The starting design was an 82-residue helical minibinder set against GrpE, a protein from Eubacteriales. Its fourth helix lay along the target, with the second and third helices touching on either side. All structures and binding effects described here come from computation, not measurement.

Target sequence: MNLIGKWKVKELPVYPEPGKMIFVAVEDFPKYITDEDLLNDYMQQASFIYEFCEDGTVETMMPIPEEMMEKAKEQGAKIKGNYGVIDTTVWKEEDGKIFYDTKINGTVMDEPVSSFAEIKEAEDGTIRFNAGFTVLERV

Starting design: MSFLEEFLEEFLEEYGDPSNHFELARYIARRFGDDLDFLDEFFNILYETFPDVISYDEARSIYLFARGFIEAREFLAALSSQ

The predicted pose of the binder on its target:
């Protein structure tokens, strides 16, 4: 699997009933999400771009509002096109599998667990990010 | 009772069900936006509190969605400050 490049959100998890999750495509959010504030929050997460770089970094990027672009340049934000980098982590290949660092320092039964989560590719070429709960497609 | 345990009680009183991970993530981000250092501790408390409802990967997804909201908010706030 070649991860290098930019990935956009295709689907996010929506909960039409308690305890029942479905993946919903971004263009279909208004069919399932009627609360305006909740829809705006879904759209914010769906606006992110994730870039896997050859140097082993993964960058999370969000669009910079047009009216804020000059301020972003003046303050030295890391900018790629009309996007600003809001987070950076690392990815690695190990034993033929791809992982990224969630940065979560968790424990289970008082034992530390790895902060890395596997990225799996589906047959349709999408990948599962955010511990399996964000469906990404290549830009 | 820790601050994080009080937070979970508030969430459950208002929403009644932690299984909507996105709602929980957005609630966390609105409530704790100024205090990212507690987010790691919250992950462990969340998983320990709802072991029959929330899997390990679901707890991680709640954390990751919440952090995405917080990072976006802080980025935009920096651009709006004087």
């Amino acid at each position: 699997m070649n991860l290098i490049g930019k990935w956009k959100v295709k689907e996010l998890p929506v909960y039409p009933e308690p305890g029942k999750m479905i993946f919903v495509a971004v263009e279909d959010f208004p069919k399932y999400i009627t609360d305006e504030d909740l829809l705006n929050d879904y759209m914010q997460q769906a606006s992110f771009i994730y870039e896997f770089c050859e140097d082993g970094t993964v960058e999370t990027m969000m669009p910079i509002p047009e009216e804020m672009m000059e301020k972003a340049k003046e303050q030295g934000a890391k900018i790629k096109g009309n996007y600003g980098v809001i987070d950076t982590t690392v990815w690695k290949e190990e034993d033929g599998k791809i992982f990224y660092d969630t940065k979560i320092n968790g424990t289970v039964m008082d034992e530390p667990v790895s902060s890395f989560a596997e990225i799996k590719e589906a047959e349709d070429g999408t990948i599962r990010f955010n511990a399996g709960f964000t469906v990404l497609e290549r830009v | 009772m820790s601050f994080l345990e009080e937070f979970l009680e508030e969430f459950l009183e208002e929403y009644g069900d932690p299984s909507n991970h996105f709602e929980l993530a957005r609630y966390i981000a609105r409530r704790f936006g100024d205090d990212l250092d507690f987010l790691d501790e919250f992950f462990n408390i969340l998983y320990e509190t709802f072991p029959d409802v929330i899997s390990y990967d679901e707890a991680r997804s709640i954390y990751l969605f919440a952090r995405g909201f917080i990072e976006a908010r802080e980025f935009l706030a920096a651009l709006s400050s004087q």

Along helix 4, the binder's L64, F65, F75 and L79 met largely nonpolar patches of the target. Helix 2 faced target Y15 and the stretch from L38 to Q45, while helix 3 reached the target loop around I104. Each round edited the running best, initially this design.

## Round 1: S19→G and E71→S

The binder's loop residue S19 hydrogen-bonded to the backbone of target G19. E71, on helix 4, rested against target I86, near the like charge of D87.

Predicted binding was greatly reduced, and the pair was dropped. The variant could not be placed reliably on the target, so its contacts offered no explanation and neither edit could be singled out.

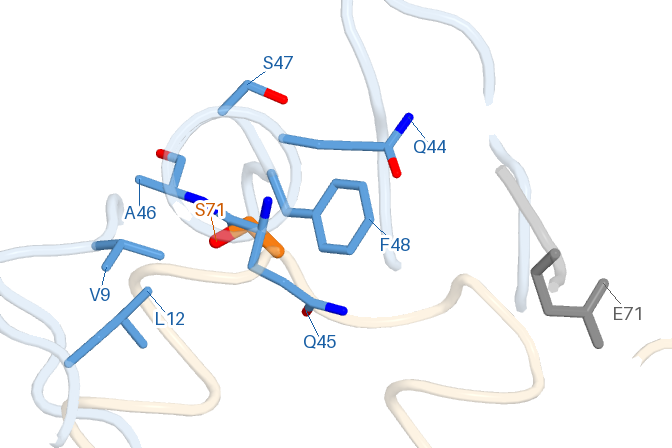
E71→S overlaid on the earlier design's pose near target Q44, Q45 and F48, with the old side chain gray, the new one orange and target residues blue. Each close-up shows one of several predicted models, with close polar atoms joined by dashes; a bond that most other predictions lack is treated as absent in the text.

## Round 2: F22→L and L76→V

F22, on binder helix 2, lay against target D41, Y42 and Q45. L76, on helix 4, touched target M62 and P65.

This variant was expected to be a weaker binder. L22 shifted to target L12 and P13 while keeping Y42, and V76 reached only M62. Helix 3 also lost hydrogen bonds to the target. The shorter valine may have left its patch underfilled, though both edits could have contributed.

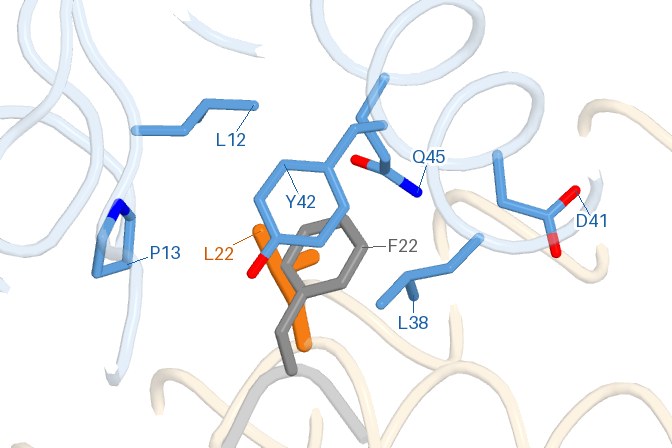
F22→L among target L12, P13, D41, Y42 and Q45.

## Round 3: N20→D and E71→S

The binder's loop residue N20 leaned on target Y15, and E71 sat beside target I86 and D87.

Predicted affinity fell sharply, again with no trustworthy placement on the target. E71→S was common to both such results, which cast suspicion on it, although it was never tried alone.

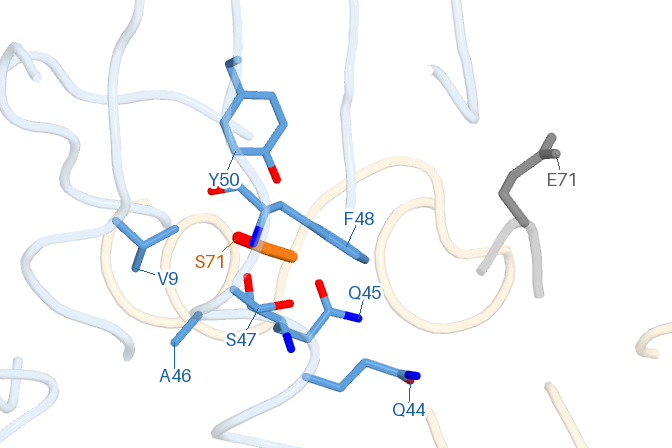
E71→S superimposed on the earlier design's pose, near target Q44, Q45, F48 and Y50.

## Round 4: D17→R and F69→A

D17, in a binder loop, only grazed target P18 and G19. The ring of F69, on helix 4, covered target D41 and Q45.

The edits were predicted to impair binding. R17 found no lasting partner, A69 hardly reached target Q44 and Q45, and binder F65 slipped off target L12 and P13. Removing the ring plausibly loosened the middle of the interface.

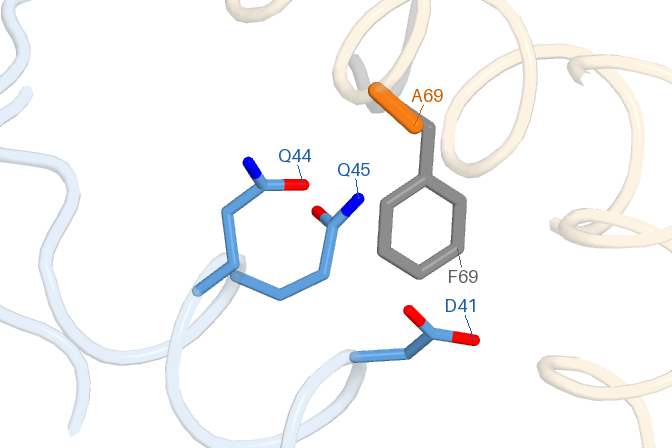
F69→A opposite target D41, Q44 and Q45.

## Round 5: F69→P and E71→N

Both edits fell on binder helix 4, where F69 met target D41 and Q45, and E71 met target I86.

A large drop in predicted affinity followed. P69 retained only D41, and N71 made just glancing contact with I86 and D87. Proline lacks the backbone NH that a helix needs, so distortion was a likely factor, alongside the lost packing at both positions.

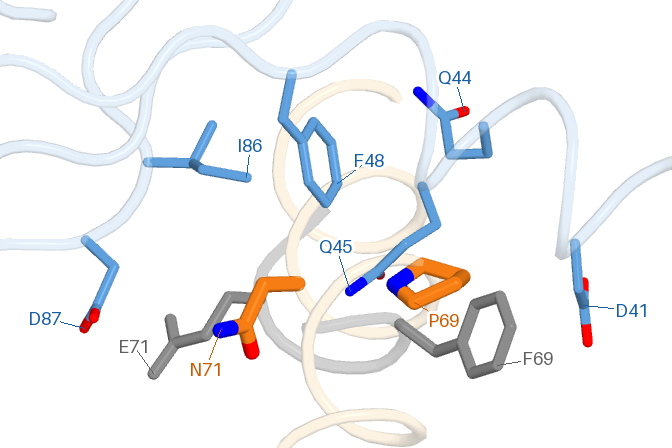
F69→P and E71→N with target D41, Q45, I86 and D87.

## Round 6: S19→V and D40→Y

Binder S19 was hydrogen-bonded to the backbone of target G19, and D40, on helix 3, to target N105.

Predicted binding was essentially unchanged, so the running best stayed. V19 merely brushed target Y15. Y40 lay against target I104 and N105 and bonded to the N105 backbone, but binder N44 lost its bond to target T107. Gains and losses may have cancelled.

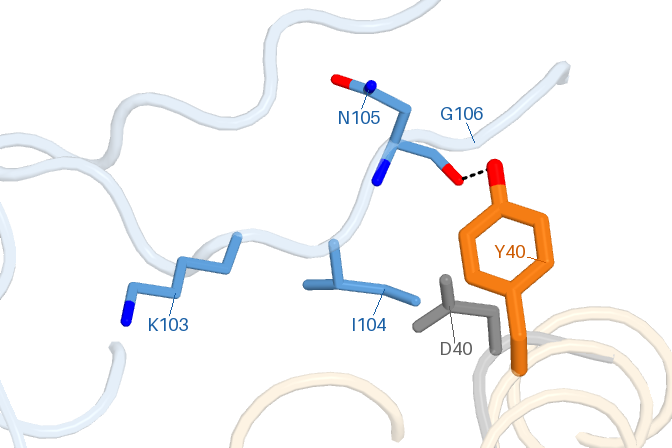
D40→Y beside the target loop from K103 to G106.

## Round 7: R26→A and F69→R

R26, on binder helix 2, touched target L38 and formed a salt bridge with D41. Binder F69 lay over the same aspartate and target Q45.

Predicted affinity decreased. A26 still touched D41, and R69 took over the salt bridge but did not reach Q45. Moving the positive charge apparently failed to make up for the original arginine and ring together.

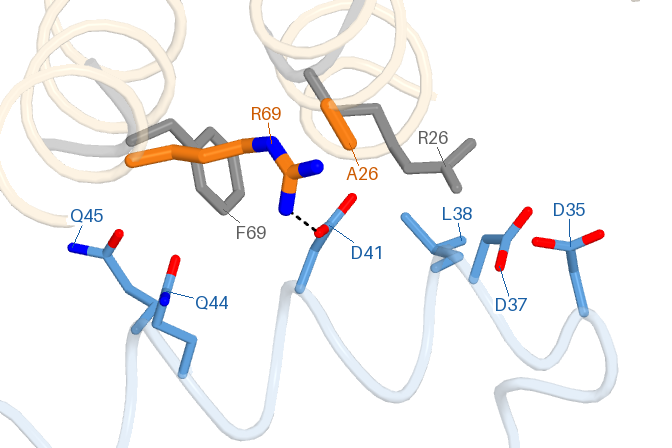
R26→A and F69→R around target L38, D41 and Q45.

## Round 8: N20→S and R67→Q

Binder N20 rested on target Y15. R67, on helix 4, hydrogen-bonded to the backbone of target T102 and lay against K103, despite their shared positive charge.

The result was expected to be a weaker binder. S20 scarcely met Y15, Q67 held no consistent contact, and helix 3 lost hydrogen bonds to the target. Arginine's reach may have been worth more than the repulsion cost, though the loop edit could also have mattered.

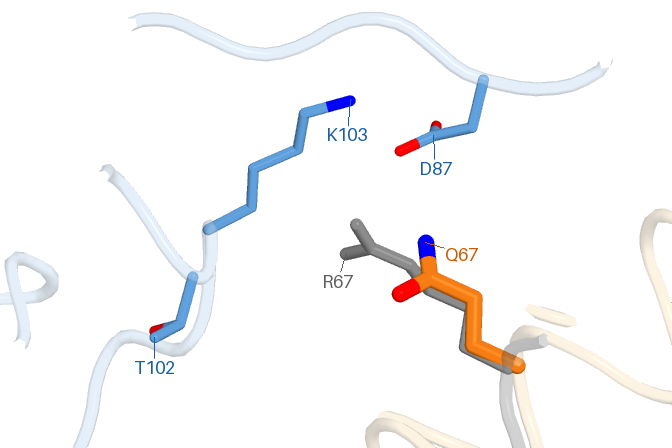
R67→Q near target D87, T102 and K103.

## Round 9: F22→I and S61→A

The binder's F22 contacted target D41, Y42 and Q45, while S61, on helix 4, sat against target F133.

Predicted affinity held about level, and neither edit was kept. I22 settled against target L12 and Y42, and A61 still touched F133. Isoleucine seemed to trade one patch for another, and the serine hydroxyl looked dispensable.

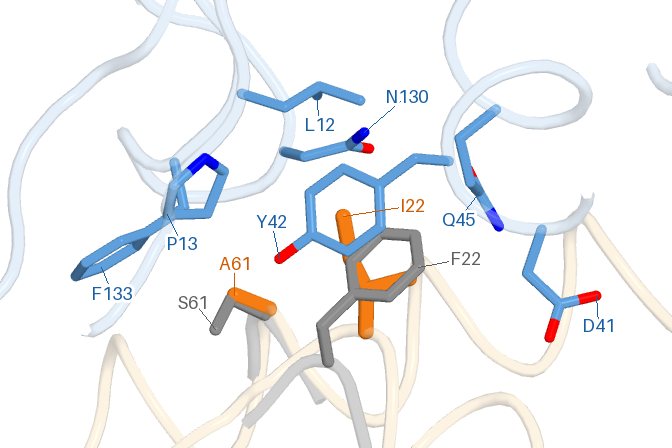
F22→I and S61→A with target L12, Y42 and F133.

## Round 10: N20→D and P51→S

Binder N20 lay against target Y15. P51, in the loop before binder helix 4, had no regular contact with the target.

Predicted binding was improved, and this variant became the running best. D20 still touched Y15, S51 stayed clear of the target, and binder R67 lost its packing against target K103. These contacts did not explain the gain. The result did show that D20 could be accommodated, adding to the suspicion of E71→S in round 3.

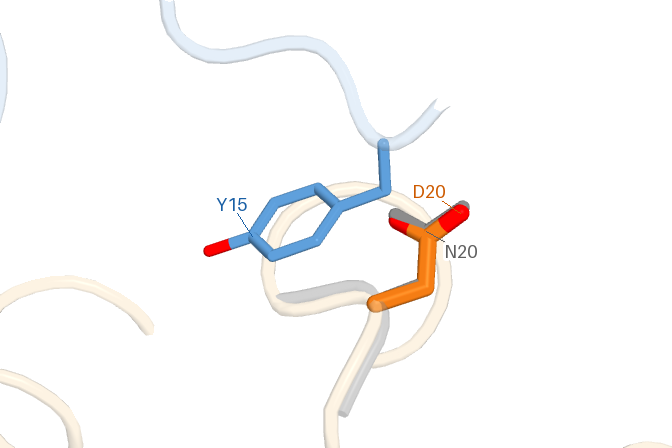
N20→D next to target Y15.

## Round 11: N44→E and L79→I

N44, on binder helix 3, hydrogen-bonded to the backbone of target T107. L79, late in helix 4, touched target M68 and A72.

Predicted affinity hardly moved, and the edits were set aside. E44 gave up the bond and only skimmed target N105, while I79 kept the leucine's partners. The bond was probably worth little, and either nonpolar shape seemed to suit position 79.

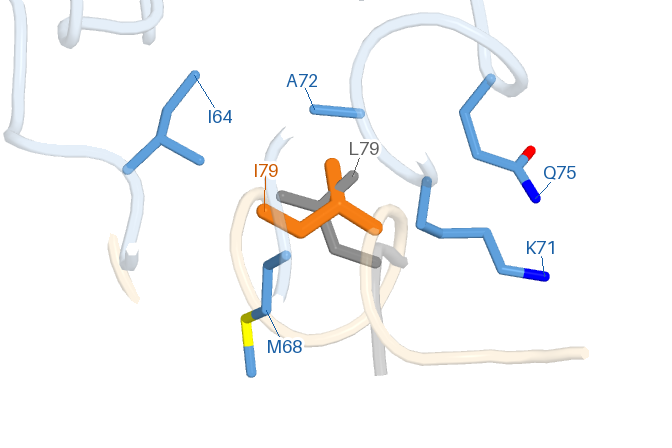
L79→I facing target M68, K71 and A72.

## Round 12: F22→I and Q82→N

In the running best, F22 touched target L38, D41, Y42 and Q45. Q82, the binder's last residue, had no persistent partner.

The pair left predicted binding about the same and was not retained. I22 again moved to target L12 and Y42, and N82 lightly touched target K71. As in round 9, an aromatic ring appeared unnecessary at 22.

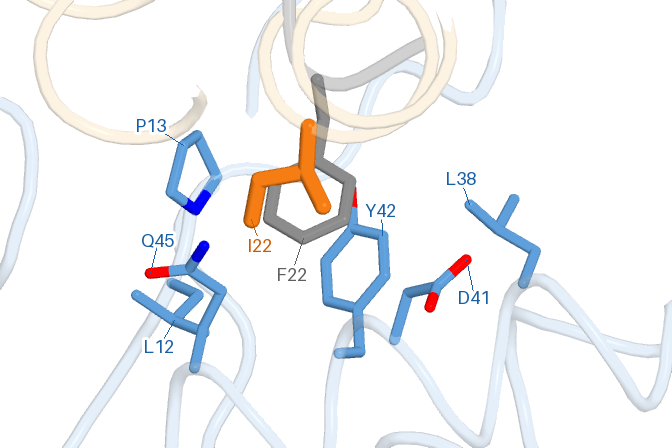
F22→I amid target L12, L38, D41, Y42 and Q45.

## Round 13: N44→E and S61→A

Binder N44 bonded to the backbone of target T107, and binder S61 rested on target F133.

There was no clear change in predicted affinity, and the running best stood. E44 was left at the fringe of target N105, A61 kept F133, and binder R60 lost hold of target F116 and A117. Both substitutions again looked tolerable.

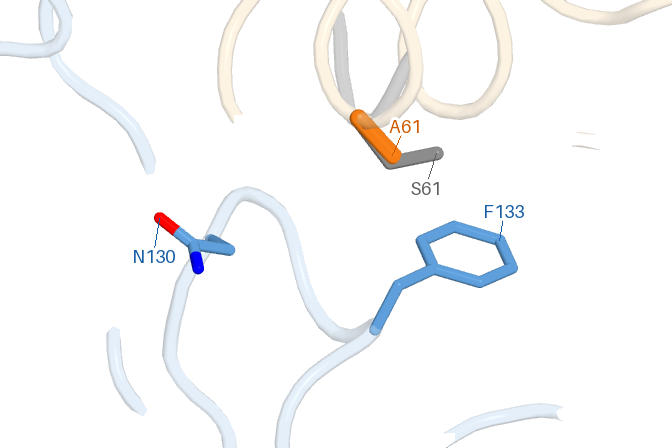
S61→A alongside target N130 and F133.

## Round 14: S19→G and F22→I

By now, binder S19 only brushed target Y15, P18 and G19. Binder F22 still lay against target L38, D41, Y42 and Q45.

Predicted affinity increased, and both edits joined the running best. G19 grazed Y15, and I22 took up target L12 and Y42. Binder D20 left Y15 to pack against Y42 and hydrogen-bond with it, and binder F69 gained target Q44.

Earlier pairs containing F22→I had been neutral, so glycine's flexibility may have helped the loop settle, perhaps using room freed by the smaller isoleucine. Neither edit was tested alone.

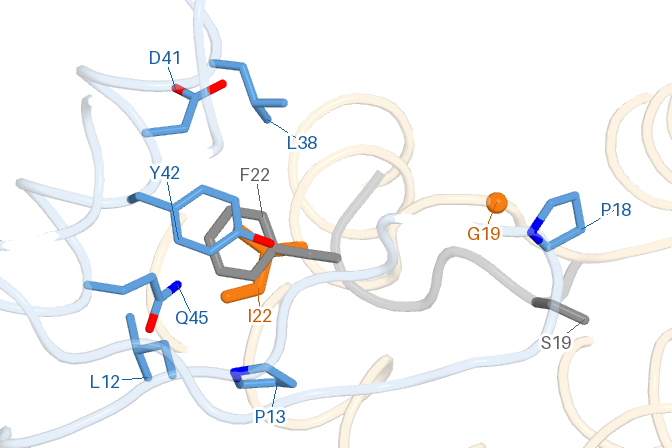
S19→G and F22→I near target L12, P18 and Y42.

## Round 15: E23→Q and S61→D

E23, on binder helix 2, touched target L38, and binder S61 lay against target F133.

Predicted affinity was lower. Q23 kept L38, while D61 hydrogen-bonded to target N130 and the backbone from A131 to F133. However, binder D20 lost target Y42, and binder R60 lost its bond to target F116. Since alanine had been tolerated at 61, burying a charge there may have cost more than the new bonds returned, though E23→Q could share responsibility.

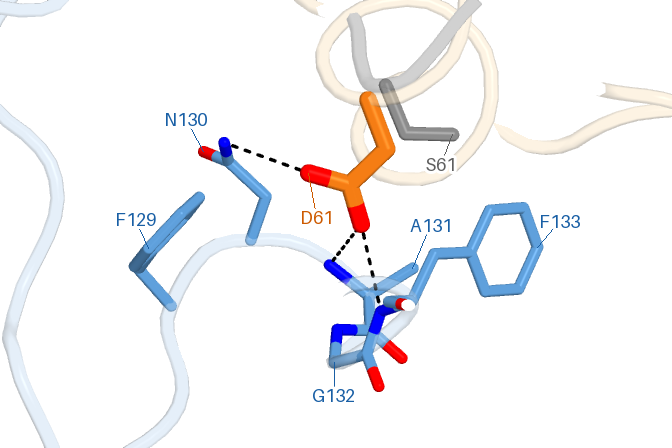
S61→D against target N130, A131, G132 and F133.

## Round 16: F75→P and A78→P

F75, on binder helix 4, nestled among target M62, I64, A77, G84 and I86. The backbone of binder A78 hydrogen-bonded to target Q75.

This variant was expected to be a much weaker binder. P75 reached only I86, P78 lost the hydrogen bond, and binder L76 came away from target M62 and P65. The prolines probably disrupted the helix while also emptying a hydrophobic pocket.

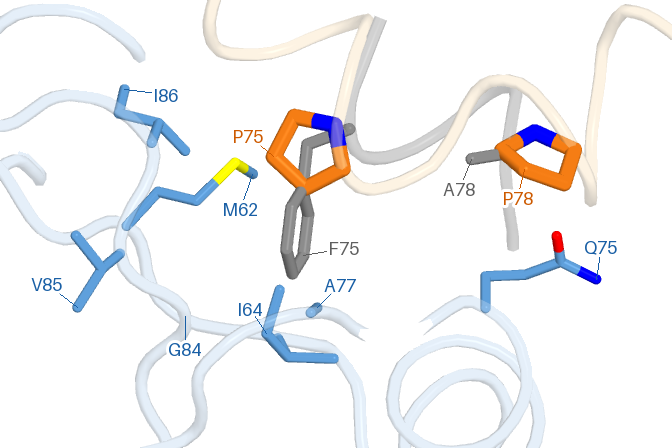
F75→P and A78→P by target M62, I64, Q75 and I86.

## Round 17: S61→A and Q82→N

Binder S61 touched target F133. In the running best, Q82 lay against target K71 and bonded to it through its own backbone.

Predicted binding was effectively unaltered, so neither edit was adopted. A61 preserved the F133 contact, whereas N82 was only loosely near K71, suggesting that the tail's grip added little.

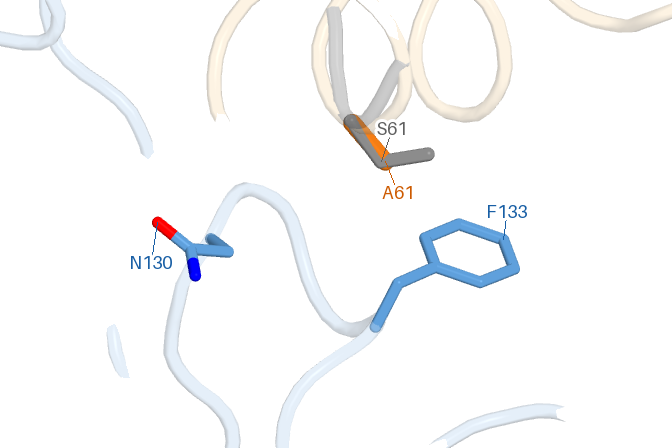
S61→A close to target N130 and F133.

## Round 18: Y47→D and Y63→N

Y47, on binder helix 3, skimmed target T107 and V108. Y63, on helix 4, lay against target I104.

Together the edits were predicted to impair binding. D47 and N63 kept the same neighbours, so the contacts alone gave no reason. Small polar side chains may have covered this nonpolar surface less well, or weakened the binder's own packing.

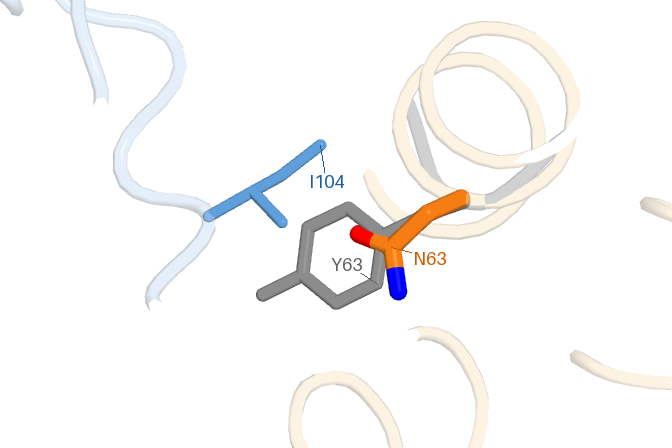
Y63→N beside target I104.

## What this target wants from a binder

The overall best was the design from round 14, carrying S19→G, N20→D, F22→I and P51→S. Its predicted affinity was far higher than the starting design's, and its interface was modelled with confidence.

Final design: MSFLEEFLEEFLEEYGDPGDHIELARYIARRFGDDLDFLDEFFNILYETFSDVISYDEARSIYLFARGFIEAREFLAALSSQ

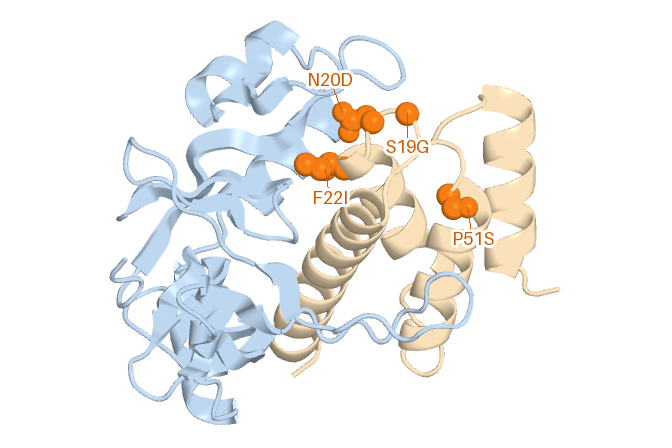
The whole final complex, with the target pale blue, the binder pale orange and side chains that differ from the start as orange spheres.

The predictions favor an unbroken helix 4 with large hydrophobic side chains: binder F65 on target L12, P13 and F133, F69 over target D41 to Q45, and F75 in the pocket around target M62 and I86. Binder Y63 and L64 cover target I104, while L76 and L79 extend the packing toward target P65 and M68. Position 61 suits a small, uncharged residue.

Among polar residues, they favor keeping binder R26 and R30 paired with target D41, R60 and R67 reaching the target backbone, and E71 against target I86 despite the nearby like charge. Around the start of helix 2, the preferred combination is binder G19, D20 and I22, with the last two engaging target Y42.

They disfavor prolines in helix 4, shorter side chains at binder positions 63, 67, 71 and 76, loss of the ring at 69 or 75, and aspartate at 61. Because edits came in pairs, each of these remains an inference about the individual position.